An arginine on a helix of the ribonuclease VapC stands out at this site, where it meets a cluster of aspartates from a 71-residue minibinder. Beside it lies a leucine-rich patch of the target, bordered by polar loops.

Target sequence: MILVDTSVWIDHLRSGDEILSSLLEGNRVLMHPFVLGELACGNLRQRREVLGLLSRLPAATAADDPEVLVFIDRYELMGRGIGYVHAHLLASAALSAPATVWTRDKRLHAAAADLRLAHDAR

Starting binder: MKPINFQEALLEILKFLQEGPSTAAMYRELIAKFRRLSARSEEGREDDREDLALFREELREAEEREARERR

Folding the sequences together gives this model.
């Protein structure tokens, strides 16, 4: 299962993405509550329809805030240019094994690769 | 006709939503398309009914707007 980052969803909803389309056809996509929340803060066309449908995707196991703070410290994620939402995605992928994170953010991808949680889109 | 899973159906509906204006005709097509996809899905469930209810509400709102514009 593949946990898809917010930036990938935004690109797909604006103009389509063949890799994300292939993952959906394969029934391999997980949604994260914070990814859904970030999408909800954006300017979505057909907002009610899109958010309703995305909320039906299987959800990744979410870590709570104390668990994510421990995760950041243990794997030394600080100072790498990734934010708190990104740390939540990595922790959730680790909890939802065998799950990986797909992102186009270089720094998140590098952190995910170090943890053996990166989806290689190629 | 082979069955499809929800994520396949979701992809088809998202493509449809990207293309159209929010007209009553578009929502009638959306409802018809979603019903056909739901009938093919092994996962056609109560959540499909909730989605259809939302789409029907959007259709009613579009019909009311278009009726006002004709007056």
């Amino acid at each position: 299962m593949i946990l898809v980052d917010t930036s990938v969803w935004i690109d797909h909803l604006r103009s389509g993405d063949e890799i994300l389309s292939s993952l959906l056809e394969g029934n391999r996509v997980l949604m994260h509550p914070f990814v859904l929340g970030e999408l909800a803060c954006g300017n979505l066309r057909q907002r009610r329809e899109v958010l309703g449908l995305l909320s039906r995707l299987p959800a990744a196991t979410a870590a709570d805030d104390p668990e994510v703070l421990v995760f950041i410290d243990r794997y030394e994620l600080m100072g790498r240019g990734i934010g708190y939402v990104h740390a939540h995605l990595l922790a959730s992928a680790a909890l939802s094994a065998p799950a990986t994170v797909w992102t186009r953010d270089k720094r998140l991808h590098a952190a995910a690769a170090d943890l053996r949680l990166a989806h290689d889109a190629r | 006709m082979k069955p499809i899973n929800f994520q396949e159906a979701l992809l088809e509906i998202l493509k449809f939503l990207q293309e159209g204006p929010s007209t009553a005709a578009m929502y009638r097509e959306l409802i018809a398309k979603f019903r056909r996809l739901s009938a093919r899905s092994e996962e056609g469930r109560e959540d499909d009914r909730e989605d259809l209810a939302l789409f029907r509400e959007e259709l009613r709102e579009a019909e009311e707007r278009e009726a006002r514009e004709r007056r």

Nothing here has been measured at the bench, so the structures and all changes in binding are computed predictions.

The binder's first helix lies across target Leu13, Leu24, Leu53 and Leu57. The following loop and second helix reach target Arg45, Gln46 and Glu49, while the third helix offers acidic side chains to target Arg48 and to that prominent arginine, Arg56. Each step makes one replacement in the parent, meaning the best binder so far.

E8N, in the first helix, is predicted to bind far worse. Binder Glu8 rests against target Glu25, whereas the asparagine variant cannot be placed reliably on the target. Asparagine is shorter and less comfortable in a helix, so it may lose reach and unsettle this segment.

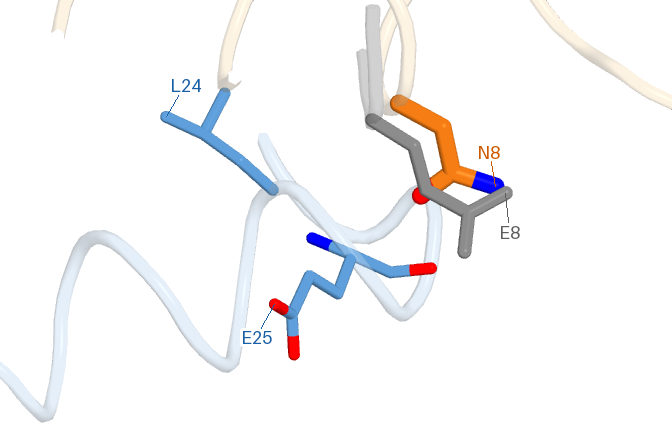
E8N beside target Leu24 and Glu25, with the old side chain gray, the new one orange and target residues blue. Here and below, any dashes link polar atoms that lie close in one sampled model; the description keeps to bonds found in a majority of the models.

L14E is expected to reduce affinity sharply. Leu14, further along the same helix, sits against target Leu13 and Val50, and with glutamate no dependable complex emerges. The likely cost is pushing a charge against nonpolar side chains that cannot compensate for its lost water.

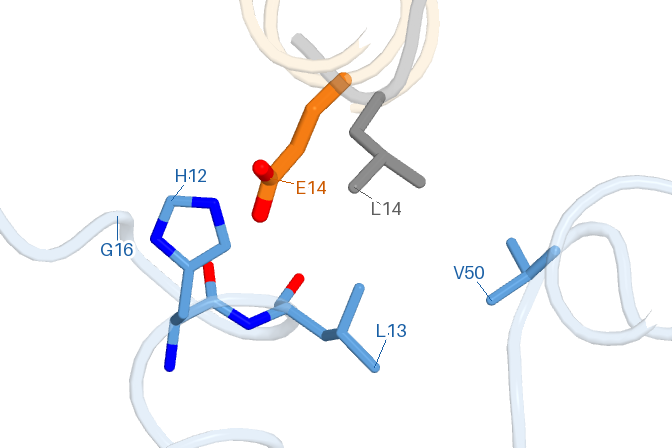
L14E laid onto the parent's pose, near target His12, Leu13 and Val50.

With E58W, in the third helix, the design is predicted to bind worse. Binder Glu58 forms a salt bridge with target Arg48 while lying against the like-charged Glu49. Tryptophan would remove both attraction and repulsion, and its binding mode is uncertain. Perhaps the bridge outweighs the repulsion, or the ring is too bulky.

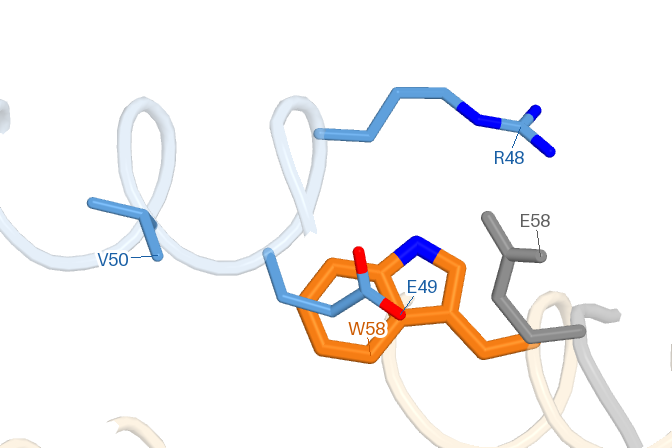
E58W overlaid on the parent's pose, with target Arg48, Glu49 and Val50.

S22N, in the loop after the first helix, is expected to enhance affinity greatly. Serine and asparagine both hydrogen-bond to target Gln46, so the contacts alone do not explain the gain. The amide might offer better geometry or suit the loop's shape. This variant becomes the parent.

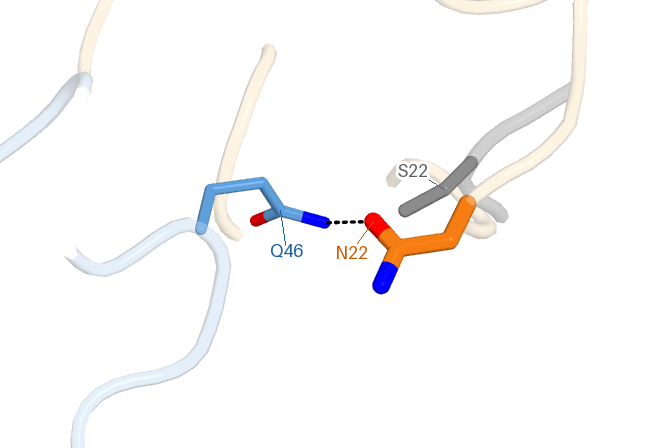
S22N next to target Gln46.

The next step, E8Q, leaves predicted binding about the same. Glutamine still rests against target Glu25 and adds a hydrogen bond to its backbone, without evident benefit. Read alongside E8N, this suggests that length or helix preference matters more here than charge. The parent keeps Glu8.

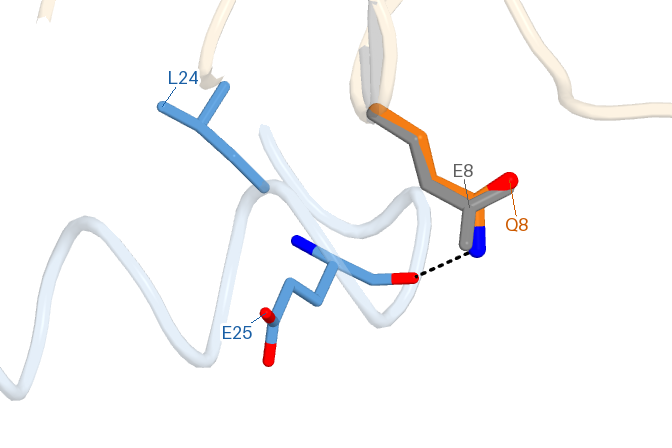
E8Q with target Leu24 and Glu25.

N5T is predicted to bind better. This position lies in the loop leading into the first helix, and either residue touches target Asn27, so the contacts give no clear reason. Threonine may seat the start of the helix more favorably. The parent now carries N5T+S22N.

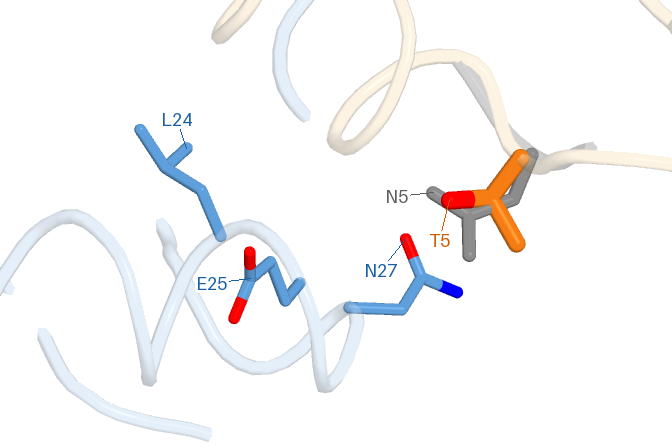
N5T near target Leu24, Glu25 and Asn27.

Q7E is expected to reduce affinity substantially. From the first helix, binder Gln7 nestles among target Leu24, Asn27, Val29 and Leu57 and hydrogen-bonds to the backbone of Arg28 and Val29. Glutamate retains only the leucine contacts, probably because its carboxylate cannot donate a hydrogen bond and is costly to bury. Elsewhere, binder Leu54 gains contact with target Glu49, but binder Leu10, Gly20 and Phe55 lose some of their interactions.

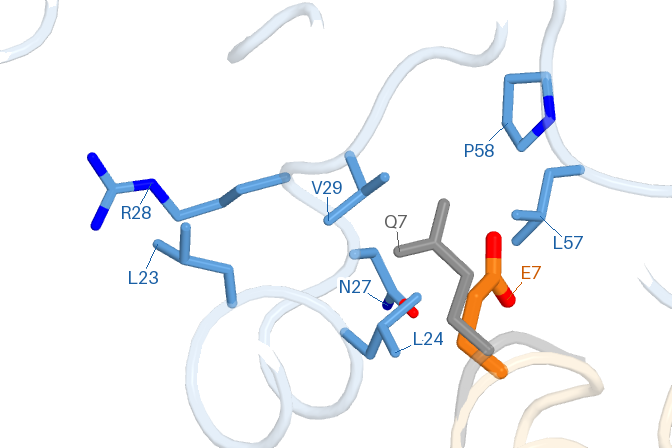
Q7E among target Leu24, Asn27, Arg28, Val29 and Leu57.

F55S, in the third helix, is predicted to bind much worse. The parent's phenylalanine covers target Glu49 and Leu53, while the serine variant has no well-defined position on the target. A small hydroxyl side chain presumably cannot replace that broad packing surface.

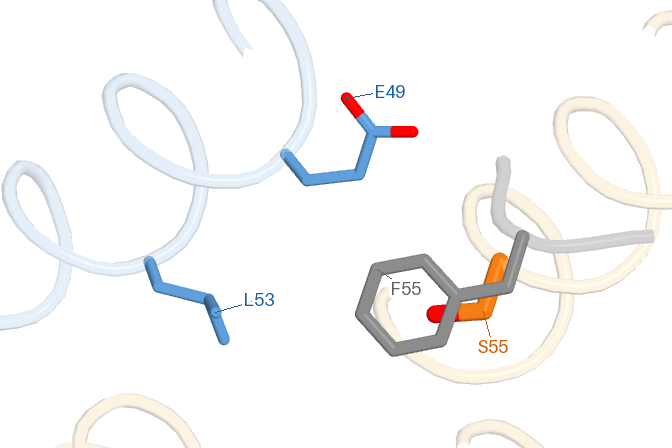
F55S superimposed on the parent's pose, beside target Glu49 and Leu53.

For Q7L, a large drop in affinity is expected. Leucine could in principle suit the nearby target leucines, but its side chain cannot reproduce glutamine's hydrogen bonds to the Arg28 and Val29 backbone. The complex becomes uncertain, suggesting that nonpolar packing alone is insufficient here.

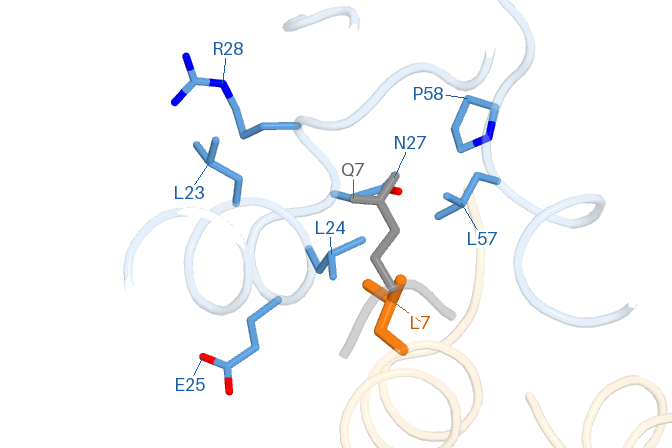
Q7L with target Leu24, Asn27, Arg28 and Leu57.

Q7F is also predicted to bind far worse, and yields no trustworthy bound arrangement. Phenylalanine gives up the same backbone hydrogen bonds, and its rigid ring may crowd the space between target Leu24 and Leu57.

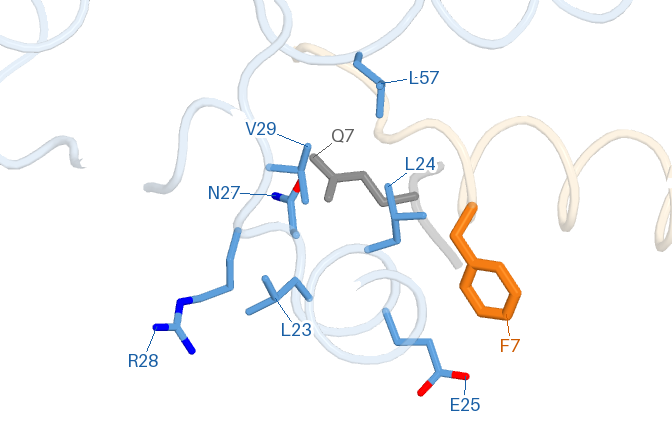
Q7F surrounded by target Leu24, Asn27, Arg28, Val29 and Leu57.

F6P is expected to reduce affinity severely. Binder Phe6, at the start of the first helix, leans on target Leu53 and Arg56; with proline, the binder's placement is unresolved. Proline is often tolerated in a helix's first turn, so losing the large ring may matter more than the backbone constraint.

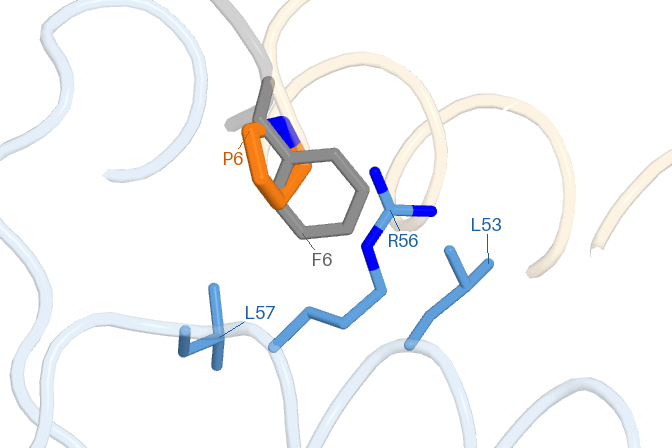
F6P facing target Leu53, Arg56 and Leu57.

The L11Y variant is predicted to bind much worse. Leu11, in the first helix, fits against target Ser21, Leu24 and Glu25. Tyrosine keeps Ser21 and Leu24 but loses Glu25, and neighboring binder Leu10 parts from target Leu54. The larger ring may nudge the helix out of its seat.

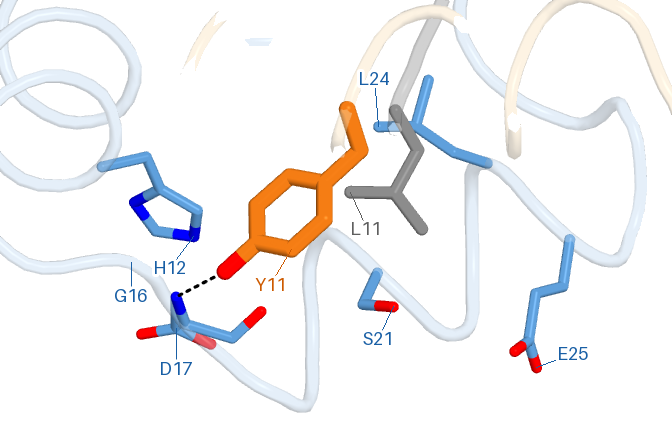
L11Y near target Ser21, Leu24 and Glu25.

F6M is expected to reduce affinity greatly. Methionine stays against target Arg56 but exchanges Leu53 for Leu57. Further away, binder Leu14 leaves target Leu13, and binder Gly20 and Asn22 lose their hydrogen bonds to target Gln46. This hints that the phenylalanine ring helps position the whole helix and its following loop.

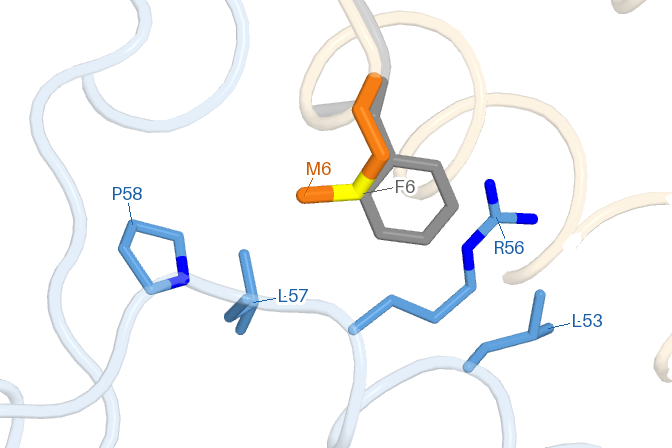
F6M beside target Leu53, Arg56, Leu57 and Pro58.

D47Y, in the third helix, is predicted to bind far worse. Both side chains touch target Arg56, but the surrounding network shifts. Binder Asp48 loses its salt bridge to the arginine, Glu50 gains one, and Asp51 adds packing against it. Binder Leu10 also loses target Leu54. The new contacts apparently do not make up for disturbing the original acidic cluster.

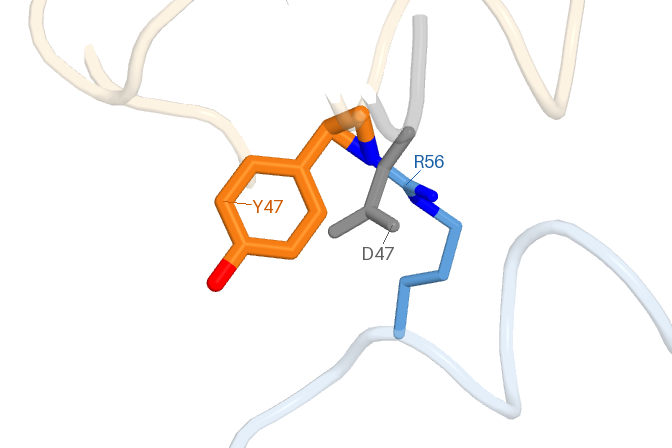
D47Y next to target Arg56.

With F6I, affinity is expected to fall steeply. No reliable complex remains to show a substitute for the ring's contacts with target Leu53 and Arg56. Taken with proline and methionine, the branched isoleucine suggests that this position needs phenylalanine's size and flat shape as well as its hydrophobicity.

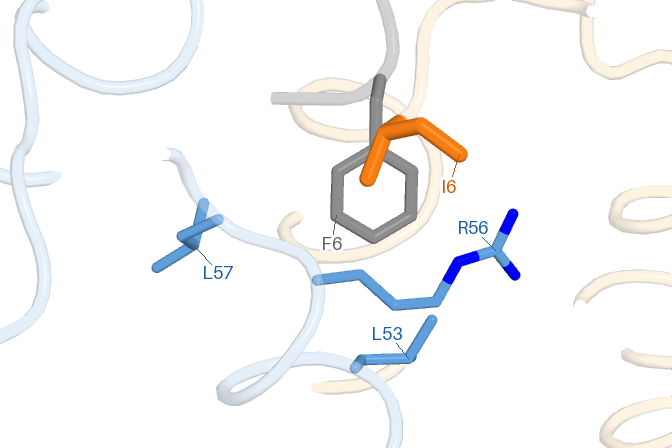
F6I with target Leu53, Arg56 and Leu57.

Y27N, in the second helix, is predicted to bind much worse. The parent's Tyr27 hydrogen-bonds to target Glu49, whereas the variant's docking is unclear. Asparagine can donate hydrogen bonds too, but is probably too short to span this gap.

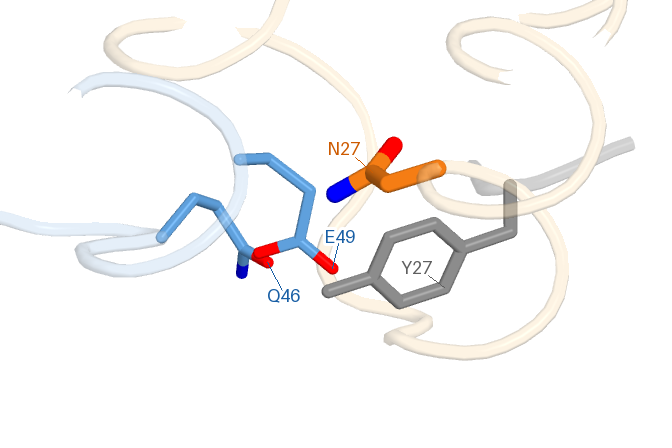
Y27N near target Gln46 and Glu49.

Q7Y is expected to reduce affinity sharply, leaving no convincing bound structure. Tyrosine has a polar tip, but its bulky ring seems unable to put that tip where glutamine's amide meets the target backbone at Arg28 and Val29. The parent keeps Gln7.

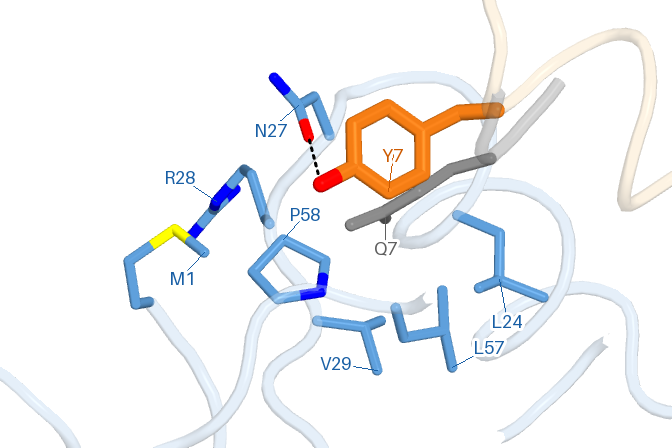
Q7Y among target Met1, Leu24, Asn27, Arg28, Val29 and Leu57.

The best design overall is N5T+S22N, which has a confidently modelled interface and is predicted to bind far better than the start.

Final binder: MKPITFQEALLEILKFLQEGPNTAAMYRELIAKFRRLSARSEEGREDDREDLALFREELREAEEREARERR

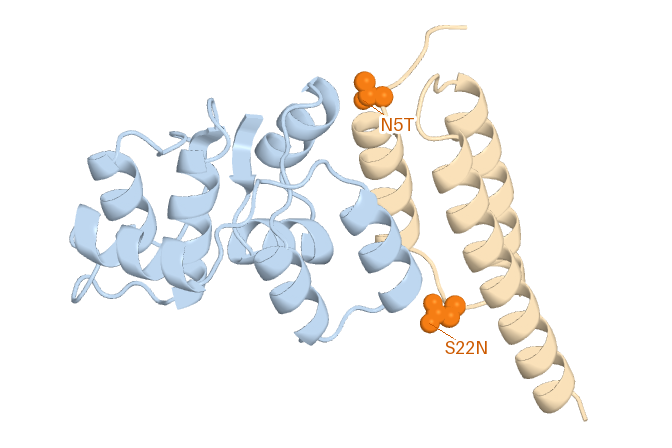
The whole final complex, with the target pale blue, the binder pale orange and the changed side chains, Thr5 and Asn22, as orange spheres.

For this target, the predictions favor a closely fitted first helix, with aromatic Phe6 against target Leu53 and Arg56, leucines at binder positions 11 and 14, and Gln7 presenting a neutral amide to the target backbone. Position 8 accepts glutamate or glutamine. In the flanking loops, threonine is preferred at 5 and especially asparagine at 22.

Beyond that helix, they favor Tyr27 reaching target Glu49, Phe55 covering target Glu49 and Leu53, and third-helix carboxylates facing target Arg48 and Arg56. They argue against putting negative charge at binder positions 7 or 14, swapping Gln7 for a nonpolar or aromatic residue, shortening position 8, giving up the rings at 6, 27 or 55, and introducing bulky aromatics at 11, 47 or 58.